# Antibody mutations at the surface of a bacterial cold-shock domain

The target is a bacterial protein containing a cold-shock domain, a small β-barrel fold known for binding single-stranded nucleic acids.

Target sequence: MSVNGKVKWFNGTKGYGFIAREDKEKDVFVHISAVKAAGLNALKQGEDVIFDVDIAAKGPCAVNLQKTDILPHESK

The site covered several strands and their adjoining loops, and the binder was an antibody Fv with a heavy and a light chain.

Starting sequences: VH: EVQLVQSGAEVKKPGESLKISCKGSGYTFTHYIIGWVRQMPGKGLEWMGYIIPGYSSIRYSEKFKVQVTISADKSISTAYLQWSSLKASDTAMYYCARNVELEPGVSTYGVWGQGTLVTVSS VL: DIVMTQTPLSLSVTPGQPASISCRSSQSLENEIWPNSLHWYLQKPGQSPQLLIYEASNRFSGVPDRFSGSGSGTDFTLKISRVEAEDVGVYYCMQNLELPVTFGQGTKVEIK

Folding the sequences together gives this model.
């Protein structure tokens, strides 16, 4: 479910971008609403992220986004 | 260039099984949605469900969820729609369609197969 | 499920005259993430459906400029400024804001 990726690009004015998956599958759309839900205002090219993929009417998009260097993993 | 080619017309009897195919070419098969659309004779279009082959993700319309199985074989770039036991009410034209990505976050069905006519009668 | 209602269901048009088709959805086809997720398709006699208009108002590649779409929220319109013989067929609106994807009932356009 959770996927590691690296931000390919993000356009803060248009409010969306794409994340390149570490497993080399198709790039995943990310909307600024998911970025803001993560406590961020924008993403920058090259940032490492972890996220879930929601499979919706238009295809896959990123949800539950986190930057991997900010949110240390805790036990459940 | 981008094409979806469906298997040929079928004439079947009630209770028989059937698996029809939709072969994609000219694109990376695993990267796009393949949806299935039913059109009963003289009727409109009904979305049945879709598969994203690269994610092995399948979604069904509730109406069709127990009636059909959607699948794909990535090695031959082919999506499938199948019935375990056909009914006369399954007589229809069945289309497969691939999404086109028109703008970031904008996607809809833009490449359509030619359709497969399935006739189920005793 | 989002219900899509088209009017009229049938339309007979003199060549060269305009045509207008309405599509109404049971709930808004836009939200904070996705803009108007309403699309128009044409199915010519004996053919597969083809995309005409995406996101309510944008013409798909190769679609003549006599086709235009408008509307937002729950009310949408497809217009053909001058109907030609090749425009005959059934027109469908479709939403993909939410699963299941749903189509309108279709509007059959004929030349009289």
């Amino acid at each position: 479910m959770s996927v590691n990726g690296k931000v390919k690009w993000f356009n803060g004015t248009k409010g969306y971008g794409f994340i390149a998956r570490e497993d080399k599958e198709k790039d995943v759309f990310v909307h600024i609403s998911a970025v803001k839900a993560a406590g961020l205002n924008a993403l920058k090219q090259g940032e490492d992220v972890i996220f879930d993929v929601d499979i919706a009417a238009k295809g896959p998009c990123a949800v539950n986004l986190q930057k991997t260097d900010i949110l240390p993993h805790e036990s459940k | 260039e981008v094409q979806l080619v469906q298997s040929g017309a079928e004439v079947k009897k009630p209770g028989e099984s059937l698996k029809i195919s939709c072969k994609g070419s000219g694109y990376t098969f695993t990267h796009y949605i393949i949806g299935w659309v039913r059109q009963m004779p003289g009727k409109g279009l009904e979305w049945m469900g879709y598969i994203i082959p690269g994610y092995s993700s399948i979604r069904y319309s509730e109406k069709f969820k127990v009636q059909v199985t959607i699948s794909a074989d990535k090695s031959i770039s082919t999506a499938y729609l199948q019935w375990s036991s056909l009914k006369a009410s399954d007589t229809a034209m069945y289309y497969c369609a691939r999404n086109v990505e028109l703008e970031p976050g904008v996607s809809t069905y833009g490449v359509w197969g030619q359709g497969t006519l399935v006739t189920v009668s005793s | 499920d989002i219900v899509m209602t088209q009017t009229p269901l049938s339309l007979s048009v003199t060549p060269g005259q305009p045509a207008s088709i309405s599509c109404r959805s049971s709930q808004s086809l836009e939200n904070e993430i996705w803009p108007n997720s309403l699309h128009w398709y044409l199915q010519k006699p004996g053919q597969s459906p083809q995309l005409l208009i995406y996101e309510a108002s944008n013409r798909f590649s190769g679609v003549p400029d006599r086709f235009s779409g408008s509307g937002s929220g729950t009310d949408f319109t497809l217009k053909i400024s001058r109907v030609e013989a090749e425009d005959v067929g059934v027109y469908y609106c479709m939403q993909n804001l939410e699963l299941p994807v749903t189509f309108g009932q279709g509007t059959k356009v004929e030349i009289k």

On the target, the strands presented the aromatic residues Tyr16, Phe18, Phe29 and His31, along with Arg21. One loop carried Glu25 and Lys26, while the stretch from Val53 to Pro60 offered Ile55, Ala56, Ala57 and Lys58. Residues are numbered sequentially along each chain, not by an antibody scheme. All structures and binding outcomes here were predicted computationally, and none was measured.

## 1. Heavy Y55W and light N96E

Together, heavy Y55W and light N96E were predicted to lower affinity sharply. Heavy Tyr55 had hydrogen-bonded to target Arg21 and rested against Val53, Ile55 and Pro60, while light Asn96 had made a backbone hydrogen bond to target Lys58. The mutant could not be placed reliably, so there were no new contacts to interpret, although the larger indole may have fitted poorly. The starting design remained the baseline.

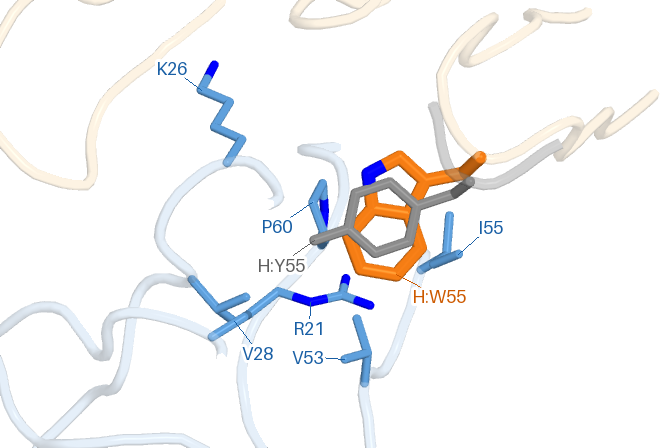
Heavy Y55W near target Arg21, Val53, Ile55 and Pro60, with the old side chain in gray, the new one in orange and target residues in blue. Throughout, dashed lines are the polar contacts of just the one model drawn; the text counts only contacts that most of the models share.

## 2. Light I33R

Predicted binding improved after light I33R. The arginine lay against target His31, just as the isoleucine had, so the contacts did not explain the gain. A long side chain with a polar tip may simply have suited this spot better. The mutation was carried into the baseline.

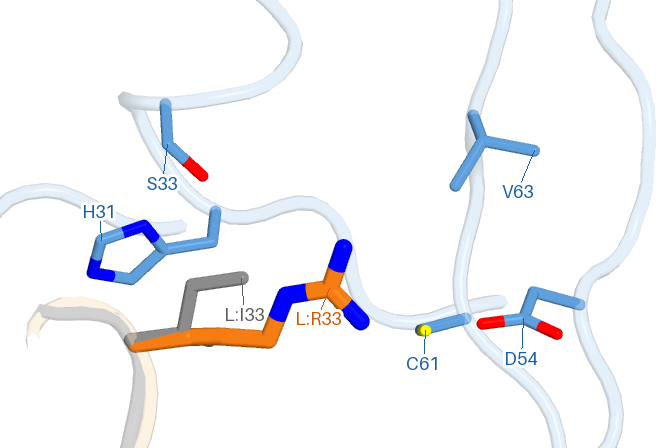
Light I33R with target His31, Ser33 and Asp54.

## 3. Heavy I52D

The heavy I52D variant showed a loss in predicted affinity. The isoleucine had sat against target Ile55, whereas the aspartate only grazed Ile55 and Pro60. Heavy Tyr50, Arg59 and Ser107 gained hydrogen bonds to the target backbone, but these apparently could not offset putting a carboxylate beside a nonpolar patch. The baseline kept its isoleucine.

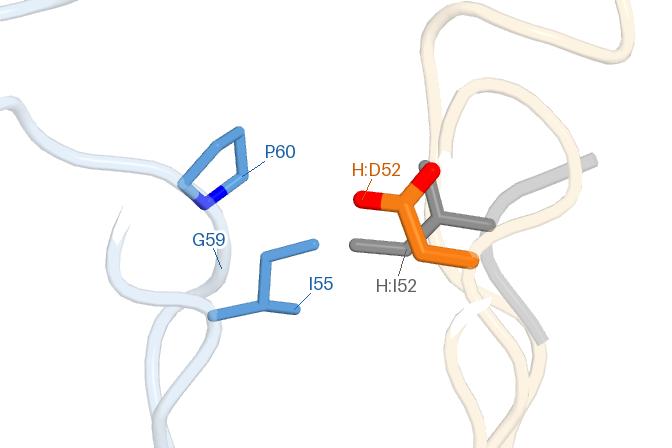
Heavy I52D beside target Ile55, Gly59 and Pro60.

## 4. Heavy H31E and Y32E, light L99Y

Combining heavy H31E and Y32E with light L99Y raised the modelled affinity. Heavy His31 had contacted only target Lys26; the glutamate reached Lys24 and Glu25 as well, hydrogen-bonding to that loop's backbone. Heavy Glu32 formed a salt bridge with target Lys26, which the tyrosine had scarcely reached.

Light Tyr99 preserved the leucine's packing against target Ala56 and Ala57 and added a hydrogen bond to the Ala56 backbone. Meanwhile, heavy Tyr50 lost its bond to that backbone, and heavy Tyr55 let go of target Arg21. This design alone could not apportion the credit, and all three mutations entered the baseline.

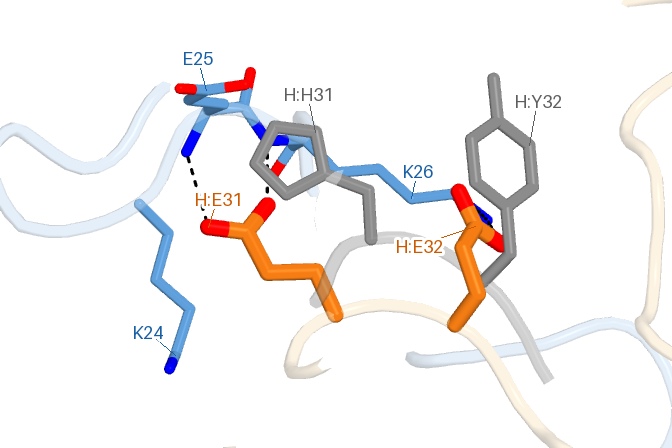
Heavy H31E and Y32E alongside target Lys24, Glu25 and Lys26.

## 5. Heavy E31H and I52D

Binding was predicted to weaken after heavy E31H and I52D. The restored histidine drew back to target Lys26 alone, and the aspartate gave up close packing with target Ile55 and Pro60. Heavy Tyr55 did recover target Arg21. Since I52D had been unfavorable by itself, it was the likelier cause, and the baseline stood.

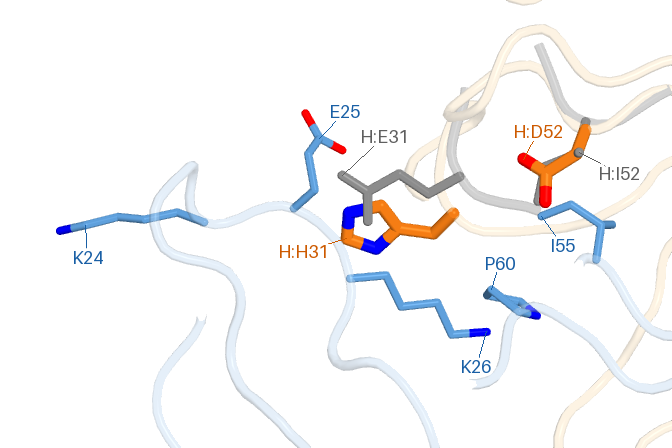
Heavy E31H and I52D with target Lys24, Glu25, Lys26, Ile55 and Pro60.

## 6. Heavy E31H and N99L

The variant with heavy E31H and N99L suffered a large loss in computed affinity. Heavy Asn99 had hydrogen-bonded to the backbone of target Ala57 and Lys58, but leucine could only lean against Lys58. Heavy His31 still engaged target Glu25 and Lys26, and light Glu55 gained a salt bridge to target Lys58. Losing the amide's backbone bonds was a plausible cause, though N99L was never tested alone. Neither mutation was kept.

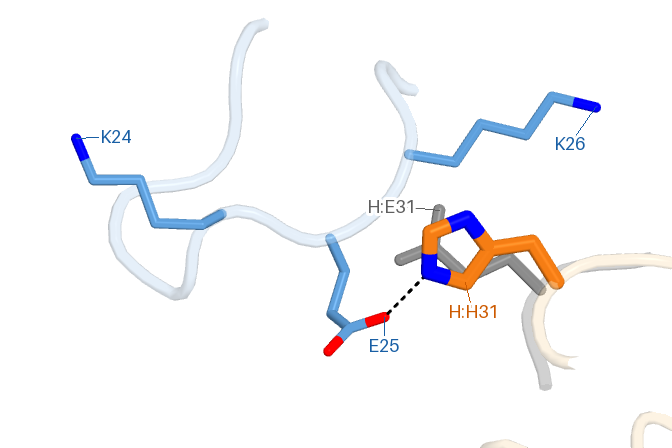
Heavy E31H next to target Lys24, Glu25 and Lys26.

## 7. Heavy Y50V, I52M and N99D

Introducing heavy Y50V, I52M and N99D greatly decreased the expected affinity. In the baseline, heavy Tyr50 and Ile52 both met target Ile55, and heavy Asn99 bonded to the backbone just beyond it. No trustworthy arrangement emerged for the mutant. Reshaping the nonpolar surface while removing a hydrogen-bond donor may have undermined the hold on this whole stretch. The baseline was unchanged.

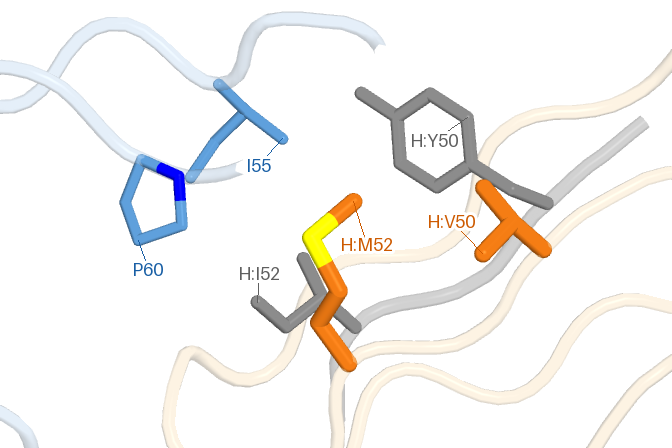
Heavy I52M and Y50V near target Ile55 and Pro60.

## 8. Heavy E31H and E32Y

Predicted binding strengthened after heavy E31H and E32Y, which restored both starting residues. Heavy His31 touched only target Lys26, and heavy Tyr32 hardly reached it. However, heavy Glu101 now formed the salt bridge to that lysine, and heavy Tyr55 regained its hydrogen bond to target Arg21. The broader contacts of the glutamate pair had apparently brought no net benefit.

This design became the baseline. It differed from design 2 only by light L99Y, which pointed to that tyrosine as the useful part of design 4.

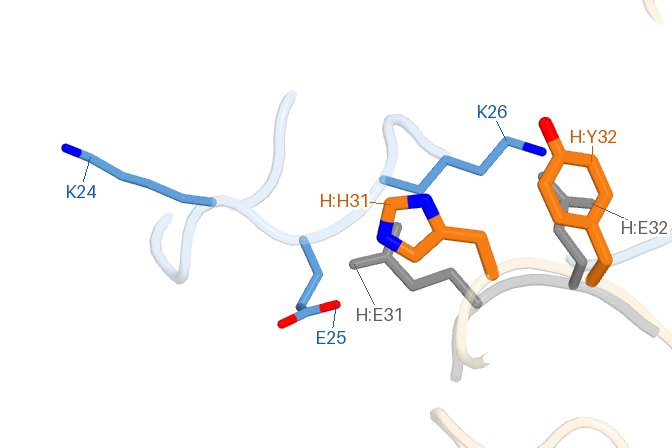
Heavy E31H and E32Y beside target Lys24, Glu25 and Lys26.

## 9. Heavy Y32T and Y50Q, light E32H

The variant carrying heavy Y32T and Y50Q with light E32H showed a steep drop in predicted affinity. Heavy Gln50 traded the tyrosine's packing against target Ile55 for a hydrogen bond to the Ala57 backbone, and heavy Ile52 slipped off target Pro60. The other mutated positions stayed peripheral: heavy Thr32 made no lasting contact, and light His32 only brushed target His31 and Ser33. That made the missing ring at heavy position 50 the main suspect, without proving it. The baseline was retained.

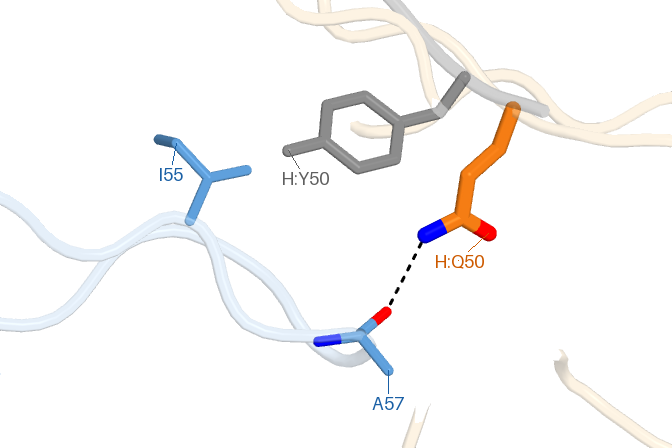
Heavy Y50Q with target Ile55 and Ala57.

## 10. Heavy Y55H, light S37N and Y99H

Heavy Y55H with light S37N and Y99H markedly reduced the modelled affinity. Heavy His55 kept the bond to target Arg21 and the contact with Val53, but no longer covered Ile55 or Pro60. Light Asn37 still bonded to target Lys58. Light His99 stayed over the target's alanines, shifting its backbone bond from Ala56 to Ile55. With so much hydrogen bonding preserved, lost nonpolar coverage was a reasonable explanation, although no mutation was isolated. None was carried forward.

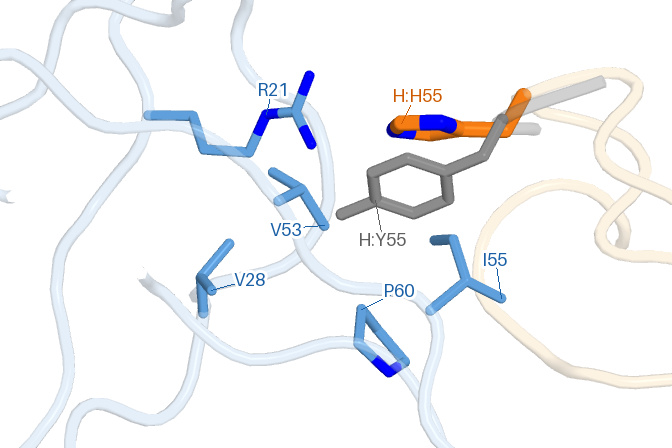
Heavy Y55H among target Arg21, Val53, Ile55 and Pro60.

## 11. Heavy Y55D, light E32S and V101M

Computed binding was much weaker after heavy Y55D with light E32S and V101M. Heavy Asp55 held none of the tyrosine's contacts, not even with the oppositely charged target Arg21. Light Ser32 remained at the fringe of target His31, while light Met101 made fuller contact with target Ala57 than valine had. Removing the aromatic ring probably dominated, and the baseline stayed in place.

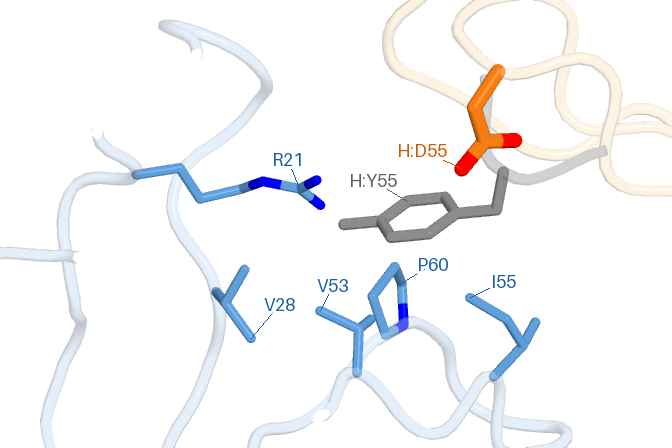
Heavy Y55D near target Arg21, Val53, Ile55 and Pro60.

## 12. Heavy H31K

The heavy H31K variant lost predicted affinity. Like the histidine, the lysine lay against target Lys26, and it even added a backbone hydrogen bond, so contacts alone did not account for the result. Repulsion between the neighboring positive charges was a possible reason. Histidine stayed in the baseline.

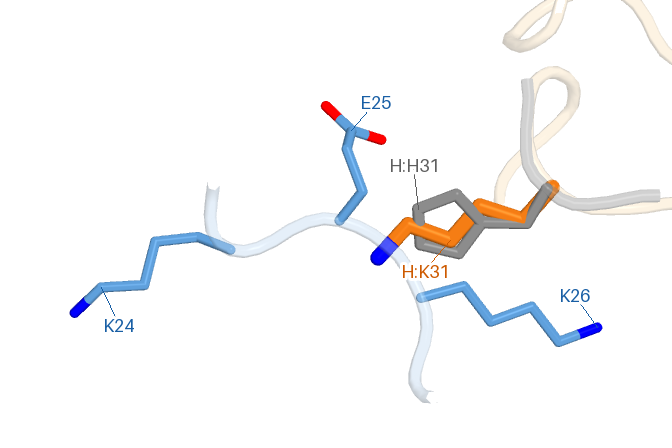
Heavy H31K alongside target Lys24, Glu25 and Lys26.

## 13. Heavy I52L and G105L

Pairing heavy I52L with G105L was predicted to cut affinity severely. Heavy Leu52 retained target Ile55 but lost Pro60. Heavy Leu105 pressed against target Tyr16 and Phe29, where glycine had only skimmed Phe29 and Lys58. Although contacts also grew elsewhere, the added bulk may have strained the antibody loop, or leucine's branching may have fitted less well at heavy position 52. The two effects could not be separated, and both mutations were dropped.

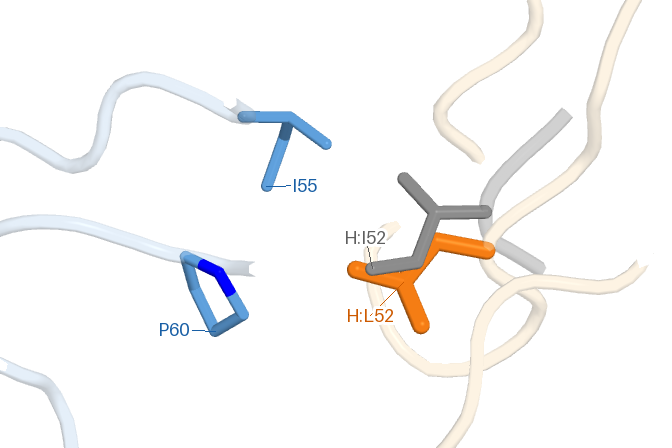
Heavy I52L next to target Ile55 and Pro60.

## 14. Light Y99F

Predicted binding was essentially unchanged after light Y99F. Phenylalanine lost the hydrogen bond to the backbone of target Ala56, but still covered Ala56 and Ala57 and also reached Ile55. Heavy Tyr50 picked up the backbone bond instead. This suggested that the ring mattered more than its hydroxyl. The baseline kept tyrosine.

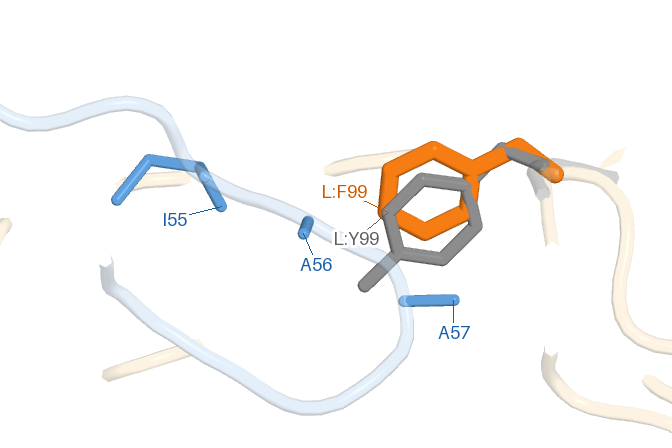
Light Y99F with target Ile55, Ala56 and Ala57.

## 15. Heavy S107Q and light S37D

The variant with heavy S107Q and light S37D showed a large loss in expected affinity. Both serines had contacted target Lys58, the heavy one by packing and the light one through a hydrogen bond. An aspartate might seem a natural partner for lysine, but the mutant had no dependable modelled position on the target. Crowding around Lys58 was one possible cause, and the baseline was left as it was.

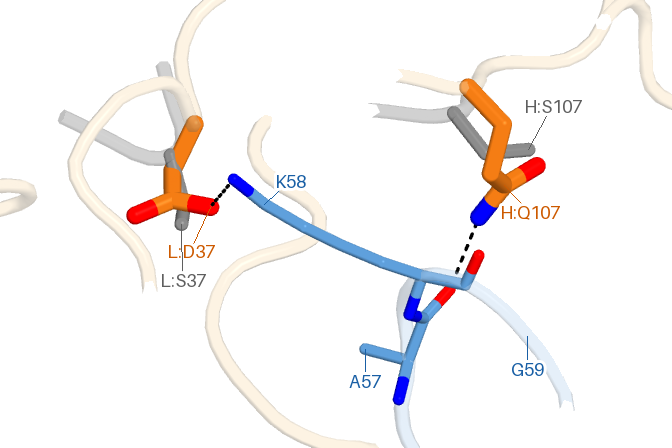
Heavy S107Q and light S37D around target Ala57, Lys58 and Gly59.

## The final design

The best design was design 8, which differed from the start only by light I33R and L99Y and was predicted to bind far better.

Final sequences: VH: EVQLVQSGAEVKKPGESLKISCKGSGYTFTHYIIGWVRQMPGKGLEWMGYIIPGYSSIRYSEKFKVQVTISADKSISTAYLQWSSLKASDTAMYYCARNVELEPGVSTYGVWGQGTLVTVSS VL: DIVMTQTPLSLSVTPGQPASISCRSSQSLENERWPNSLHWYLQKPGQSPQLLIYEASNRFSGVPDRFSGSGSGTDFTLKISRVEAEDVGVYYCMQNLEYPVTFGQGTKVEIK

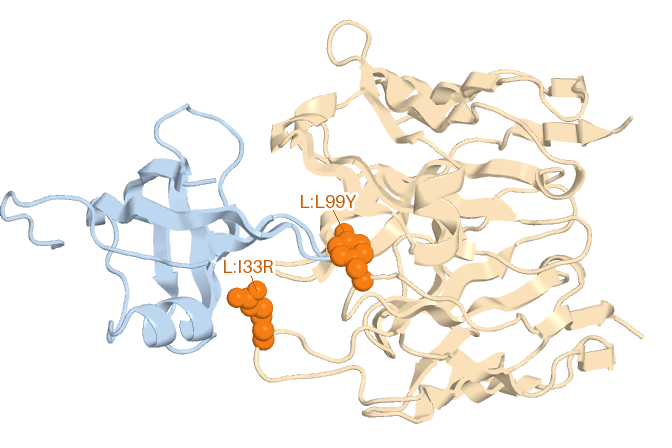
The whole final complex, with the target in pale blue, the binder in pale orange and the side chains changed by light I33R and L99Y as orange spheres.

## What this target wants from a binder

The predictions favored a well-fitted nonpolar surface around target Ile55 and Pro60, supplied by heavy Ile33, Tyr50, Ile52 and Tyr55, with the last also hydrogen-bonding to target Arg21. Over target Ala56 and Ala57 they preferred tyrosine or phenylalanine at light position 99. Beside target His31, arginine did better than isoleucine at light position 33.

Around target Lys58, the favored arrangement used compact, neutral polar residues: light Ser37 and Asn96, heavy Ser107, and heavy Asn99 on the adjacent backbone. Light Trp34 spanned target Lys58 and Phe29, and heavy Pro104 covered target Tyr16 and Phe18. Heavy Glu101 paired with target Lys26, with heavy His31 alongside. That tryptophan, proline and glutamate were never varied, so their roles rested on modelled contacts alone.

The predictions argued against aspartate at heavy position 52, lysine at heavy position 31, and paired glutamates at heavy positions 31 and 32. Judging from combined mutations only, they also discouraged replacing heavy Tyr50, Tyr55 or Asn99, or enlarging heavy Gly105 and the serines around target Lys58. New hydrogen bonds and salt bridges did not rescue designs that gave up the packing around target Ile55.